Biochemist: The target is an Hpt domain-containing protein from Kiloniella: MTNIPDETGMPIGSEEEYELMKSQIGDEVIVELIGMAPDTINTQIDKIKEGLSSGDSDLIYQAAHTIKGSASSMFALRLAENAKIMESHSKDLSAAGDYLPTLIQTTEETITWWNNKLSS

The starting minibinder is: SALTIVERFYRLIDAFTTMVETALDRVAKNNPDPDEVKDIIEKYAKLLERLQRAMEKPLERQERRAAKQ

In silico complex, binder last:
């Protein structure tokens, strides 16, 4: 367990919205979509790291924006809020860099939550 | 209820589109072979068909009910 506080107050994910969508589109489709989500998020985290390294604020903004949308659509409430915060920091490289550990920690917890859906 | 179904479908389509774009961008950066690209495209095409099919049943049920008049 890390010392990084959960400043959002949001749960990691929405069980209710997950179950509702699963009932609408079926087990096979929802499992496949959730299975794609970790790679999507980690790819965007790598782009944020690249933007921080090169001083590219627009790359940070676009990658954070993509995480926000993807996380929100795949029931990951906390990650969506963390990504919104990173998006808001995109023009301040120091603030974005300081926030990256929080974003990464929530990403790891979210991927664990998603993976639990795949095994059930 | 019909509005709710449409809203959920749009959100899911948006998520699907984002995931596909991200996957293709990542593959393009890793110097992909043509068979890998083909497999990814076929997988995503099948998922899209299933999403579209999931939307069709609510609409067909409504149309069948109206047609019984």
């Amino acid at each position: 367990m890390t010392n990084i506080p959960d400043e959002t107050g949001m749960p990691i994910g929405s069980e209710e919205e997950y179950e509702l969508m699963k009932s609408q589109i079926g087990d096979e489709v929802i499992v496949e979509l959730i299975g794609m989500a970790p790679d999507t998020i980690n790819t965007q985290i790598d782009k944020i790291k690249e933007g921080l390294s090169s001083g590219d604020s627009d790359l940070i903004y676009q990658a954070a924006h993509t995480i926000k949308g993807s996380a929100s659509s795949m029931f990951a409430l906390r990650l969506a809020e963390n990504a919104k915060i990173m998006e808001s920091h995109s023009k301040d490289l120091s603030a974005a860099g300081d926030y990256l550990p929080t974003l990464i920690q929530t990403t790891e917890e979210t991927i664990t939550w998603w993976n639990n859906k795949l095994s059930s | 209820s019909a509005l709710t179904i449409v809203e959920r479908f749009y959100r899911l389509i948006d998520a699907f589109t984002t995931m596909v774009e991200t996957a293709l961008d990542r593959v393009a950066k890793n110097n992909p072979d043509p068979d890998e690209v083909k497999d990814i495209i076929e997988k995503y095409a099948k998922l899209l068909e299933r999403l579209q099919r999931a939307m069709e049943k609510p609409l067909e049920r409504q149309e069948r009910r109206a047609a019984k008049q």

Structural biologist: All the structures and outcomes here are computed predictions, not measurements.

Biochemist: Would R to Y at binder position 8 tighten or loosen the predicted grip?

Structural biologist: Neither, likely. On the first helix, arginine rests against the target's L20 and M21. Tyrosine keeps M21 and trades L20 for a hydrogen bond to E17, apparently an even exchange. The starting design remains the template.

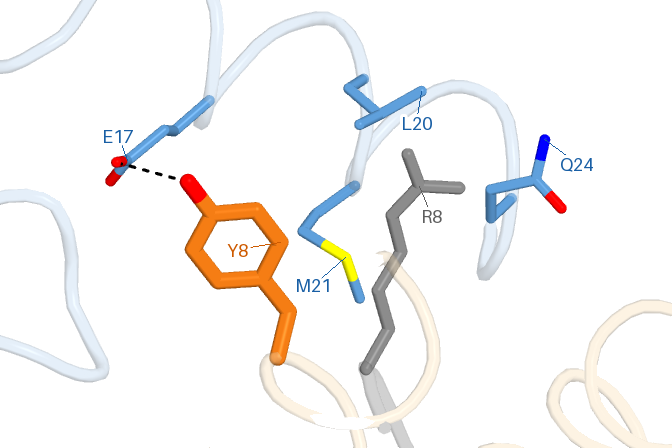
R to Y at position 8 near target E17, L20 and M21, with the old side chain gray, the new one orange and target residues blue. Each close-up shows one of several predicted models, with close polar atoms joined by dashes; only those that persist from model to model count as bonds in the text.

Biochemist: Is the mutant with L to I at position 47 a stronger or weaker binder?

Structural biologist: Stronger, in the prediction, and it becomes the template. Both side chains lie against target E32 from the second helix, so the contacts don't explain the gain. Isoleucine's branching may simply fit better.

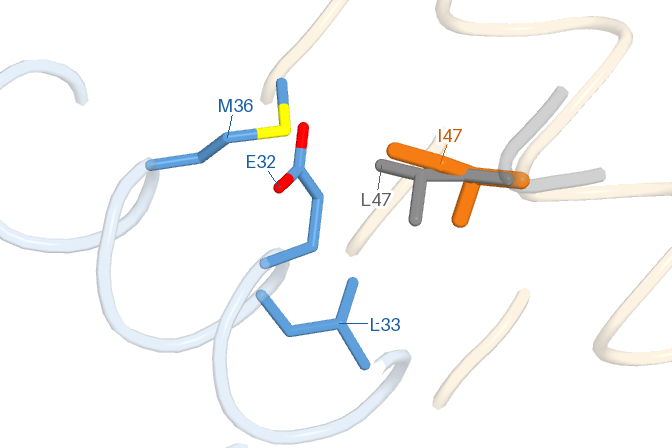
L to I at position 47, with target E32, L33 and M36.

Biochemist: Should I to H at position 47 go into affinity maturation?

Structural biologist: No; it's predicted to undermine binding. Isoleucine sits against target E32, whereas the histidine mutant has no reliable placement. A polar ring may be a poor substitute for a branched hydrocarbon.

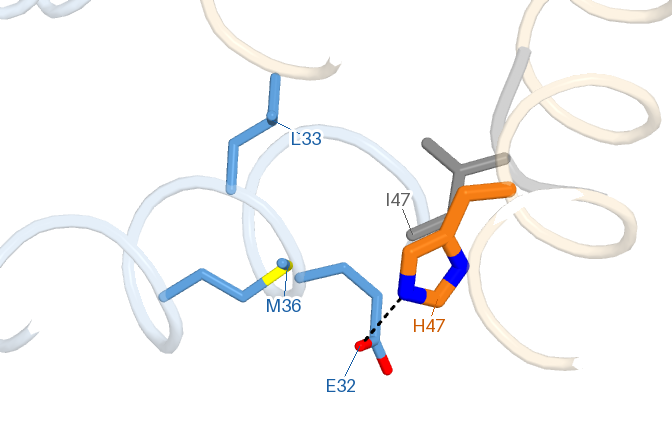
I to H at position 47, beside target E32, L33 and M36.

Biochemist: Would R to K at position 11, with A to S at 54, tighten or loosen the grip?

Structural biologist: Neither is expected, so the template stands. Lysine preserves arginine's backbone hydrogen bond with target S73 and adds a hydrogen bond to S72. Serine, like alanine, touches target I25. Both mutations are conservative, which may explain the tolerance.

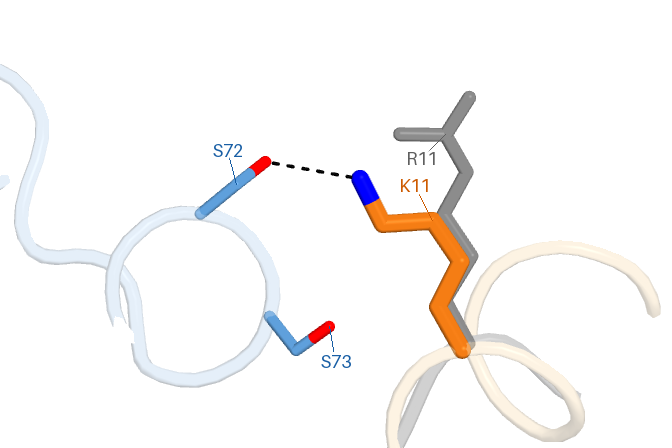
R to K at position 11, with target S72 and S73.

Biochemist: Does R to E at position 26 make a stronger or weaker binder?

Structural biologist: Neither; it's predicted about on par, and we keep arginine. Its hydrogen bond to target T43 gives way to a glancing contact from glutamate. Tolerating a charge reversal suggests this position contributes little.

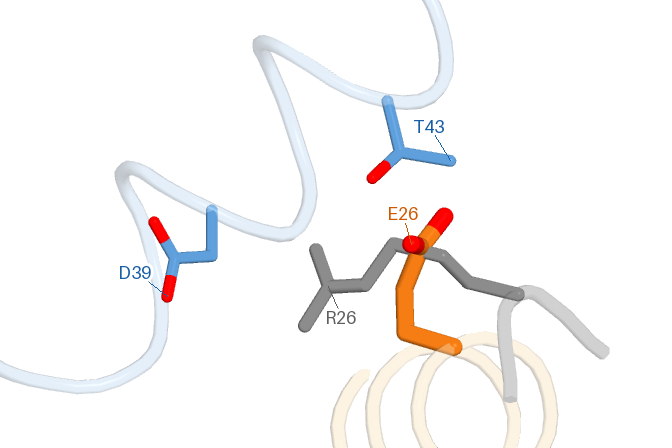
R to E at position 26, near target D39 and T43.

Biochemist: Should M to L at position 19, together with R to E at 26, go into maturation?

Structural biologist: No; the pair seems to undermine predicted binding, and the binder's position becomes uncertain. In the template, M19 nestles among target M36, A37, T40 and M74, while R26 hydrogen-bonds to T43. Since the glutamate alone is tolerated, suspicion falls on leucine, which is shorter and less flexible than methionine.

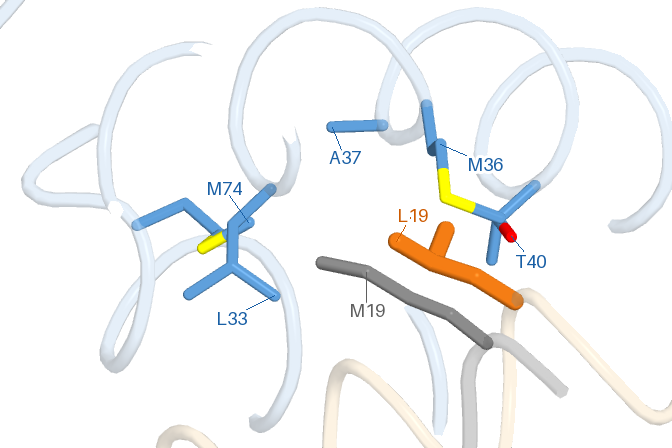
M to L at position 19, among target M36, A37, T40 and M74.

Biochemist: Would I to A at position 47 tighten or loosen the grip?

Structural biologist: Loosen it, by prediction, leaving no dependable model of the complex. Alanine is probably too short to cover target E32 as isoleucine does.

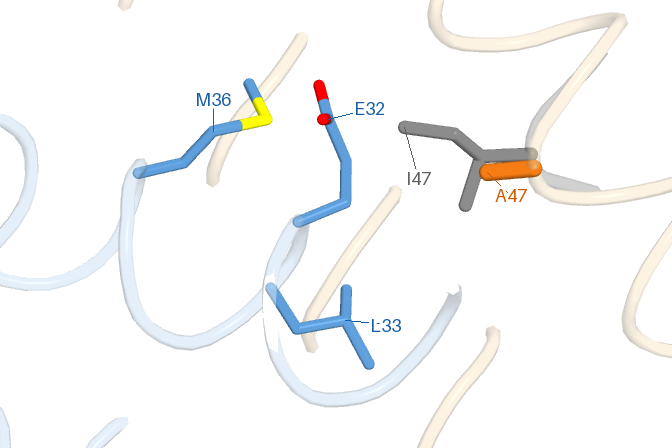
I to A at position 47, with target E32, L33 and M36.

Biochemist: Is the mutant with I to L at position 5 stronger or weaker?

Structural biologist: Stronger, as modelled, so it's the new template. Isoleucine, early in the first helix, touches target L20, M21 and Q24. Leucine retains only Q24, and binder R50 stops leaning on target E28. Those losses don't account for a gain, though leucine generally suits helices better.

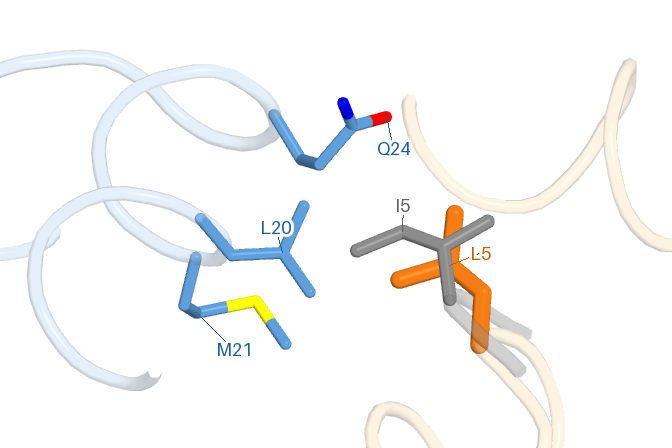
I to L at position 5, near target L20, M21 and Q24.

Biochemist: Should A to L at position 15 go into maturation?

Structural biologist: No; it's expected to weaken binding. Alanine just grazes target S70 and S73, while leucine presses against both and reaches M74. Binder R8 gains target M21, but binder L12 loses L33 and binder M19 loses M74. The added bulk may displace better-fitting neighbors.

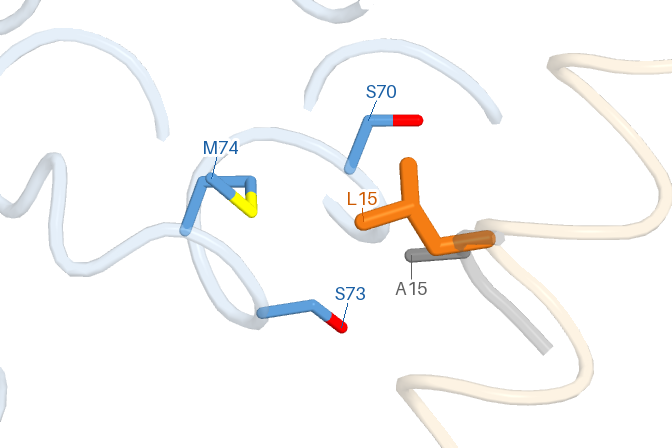
A to L at position 15, facing target S70, S73 and M74.

Biochemist: Would L to W at position 12, plus V to I at 20, tighten or loosen the grip?

Structural biologist: Loosen it greatly, in the prediction, with no trustworthy binding arrangement. The template's L12 fits against target M21 and L33, and its V20 only brushes M36. Tryptophan may overfill that hydrophobic site, but the mutations can't be judged separately.

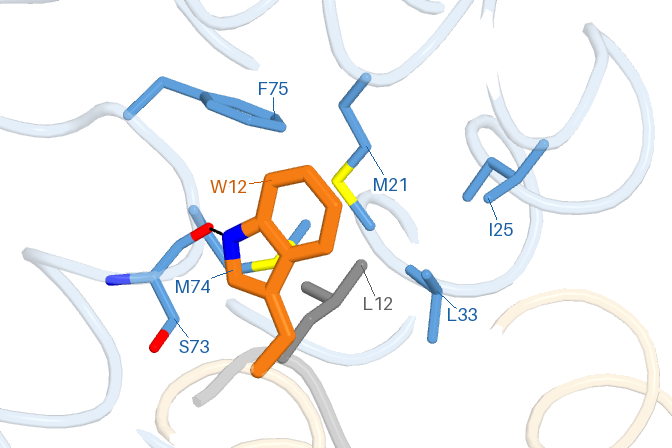
L to W at position 12, with target M21, I25, L33 and F75.

Biochemist: Is L to I at position 12 stronger or weaker than the template?

Structural biologist: Neither; predicted binding is comparable, and leucine stays. Isoleucine keeps target M21 but lets go of L33. Matching leucine's size and hydrophobicity seems sufficient.

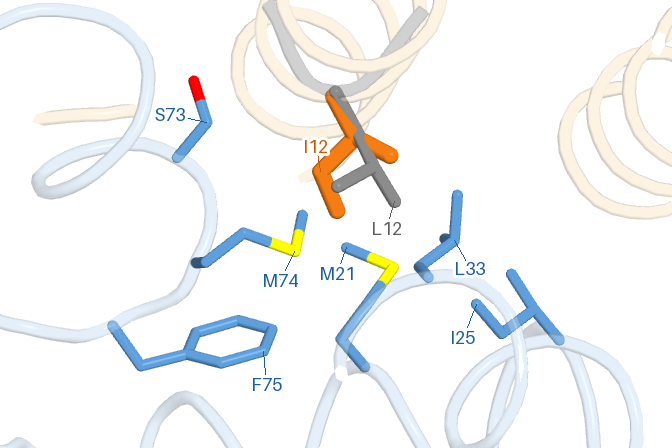
L to I at position 12, with target M21, I25, L33 and F75.

Biochemist: Should F to G at position 9 go into maturation?

Structural biologist: No; predicted binding falls sharply. Phenylalanine spreads across target M21, Q24 and I25, whereas glycine scarcely reaches M21. The salt bridge from binder K43 to target E32 also disappears. Removing the ring probably leaves a gap, and glycine may destabilize the helix.

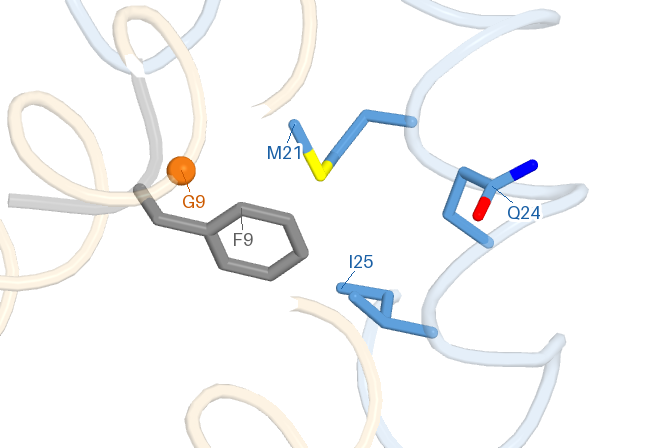
F to G at position 9, beside target M21, Q24 and I25.

Biochemist: Would L to F at position 12, with F to Q at 16, tighten or loosen the grip?

Structural biologist: It's predicted to loosen it severely, and the binder can't be placed with confidence. In the template, L12 meets target M21 and L33, and F16 covers L33 and M36. Crowding at 12, a polar amide at 16, or both could spoil this greasy patch.

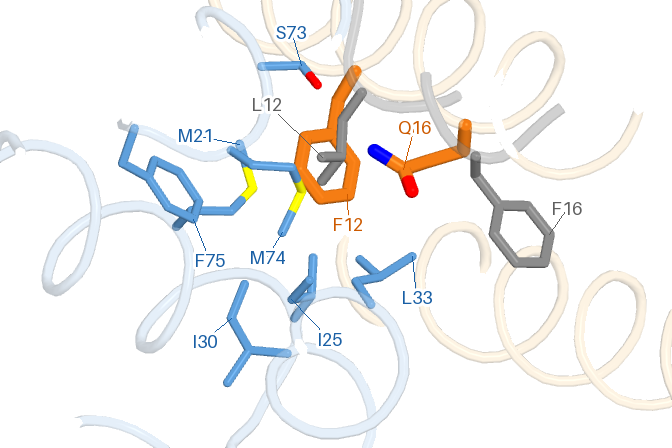
L to F at position 12 and F to Q at 16, near target M21, I25 and L33.

Biochemist: Does A to H at position 15, with K to S at 43, bind more strongly or weakly?

Structural biologist: Far more weakly, as computed. Histidine pushes against target S70 and S73, which alanine only skims, and serine gives up lysine's salt bridge to target E32. Binder R8 picks up target M21, but binder F9 loses Q24 and binder M19 loses A37. Either crowding or the missing charge could be responsible.

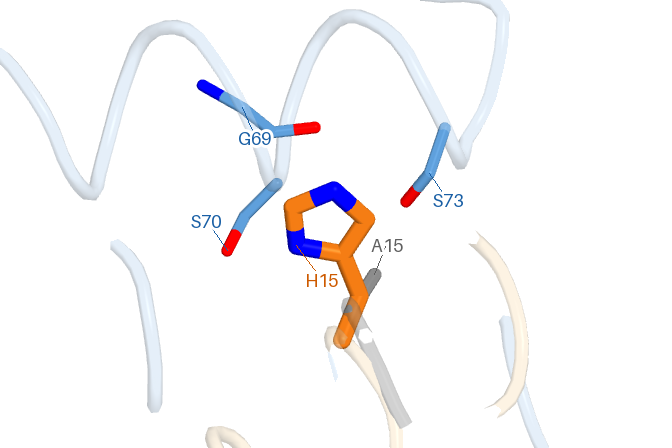
A to H at position 15, facing target G69, S70 and S73.

Biochemist: Should M to L at position 19, with K to W at 46, go into maturation?

Structural biologist: No; the prediction is for weaker binding. Leucine holds target M36, A37 and T40 but misses methionine's contact with M74. Tryptophan lies across target E28, V29 and E32 at the cost of lysine's salt bridge to E28. Both mutants carrying L19 fare worse, though neither isolates it.

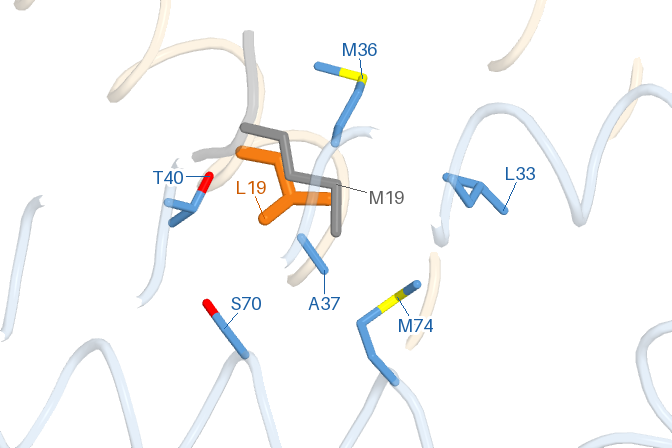
M to L at position 19, among target M36, A37, T40 and M74.

Biochemist: Would F to H at position 9, with T to V at 18, tighten or loosen the grip?

Structural biologist: Tighten it substantially, in the prediction, and both are carried forward. Histidine keeps a ring against target M21 and Q24, gives up I25 and adds a hydrogen bond to Q24. Binder L12 now reaches target I25, and binder R8 reaches M21. Valine, like threonine, only grazes target T40, T66 and S70. The hydrogen bond is a plausible cause, but neither mutation can claim the credit alone.

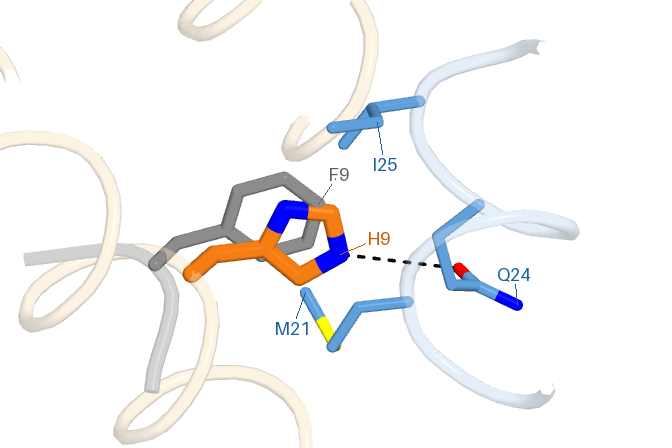
F to H at position 9, beside target M21, Q24 and I25.

Biochemist: Which design comes out best overall?

Structural biologist: That one, combining L5, H9, V18 and I47. It's predicted to bind far better than the starting design, with a confidently modelled interface.

Its sequence is: SALTLVERHYRLIDAFTVMVETALDRVAKNNPDPDEVKDIIEKYAKILERLQRAMEKPLERQERRAAKQ

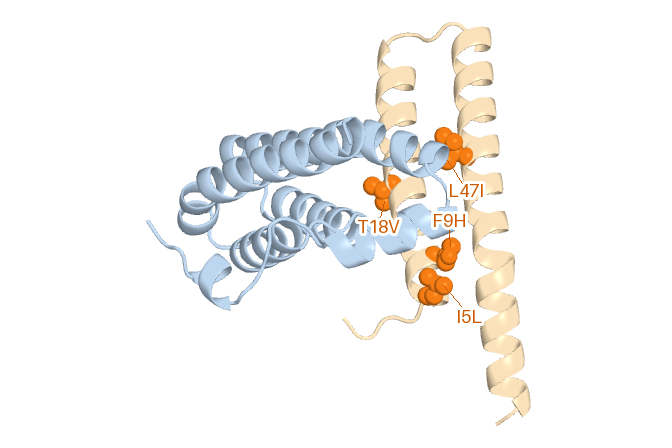
The final complex, with the target pale blue, the binder pale orange and the side chains that differ from the start as orange spheres.

Biochemist: So what does this target want from a binder?

Structural biologist: The predictions favor a closely fitted hydrophobic center. That means leucine or isoleucine at binder position 12 against target M21, phenylalanine at 16 over L33 and M36, and methionine at 19 reaching M74. Position 9 seems to need a ring, with histidine able to hydrogen-bond to target Q24. Leucine is preferred at 5 and isoleucine at 47, and valine at 18 accompanies the histidine.

Around that center, the best model has salt bridges from binder K43 and R50 to target E32 and E28, while binder positions 8, 11, 26 and 54 tolerate the substitutions tried.

The predictions argue against bulk at 15, glycine at 9, and alanine or histidine at 47. Less certainly, since these come from paired mutations, they discourage aromatics at 12, glutamine at 16, leucine at 19 and removing the lysines at 43 and 46.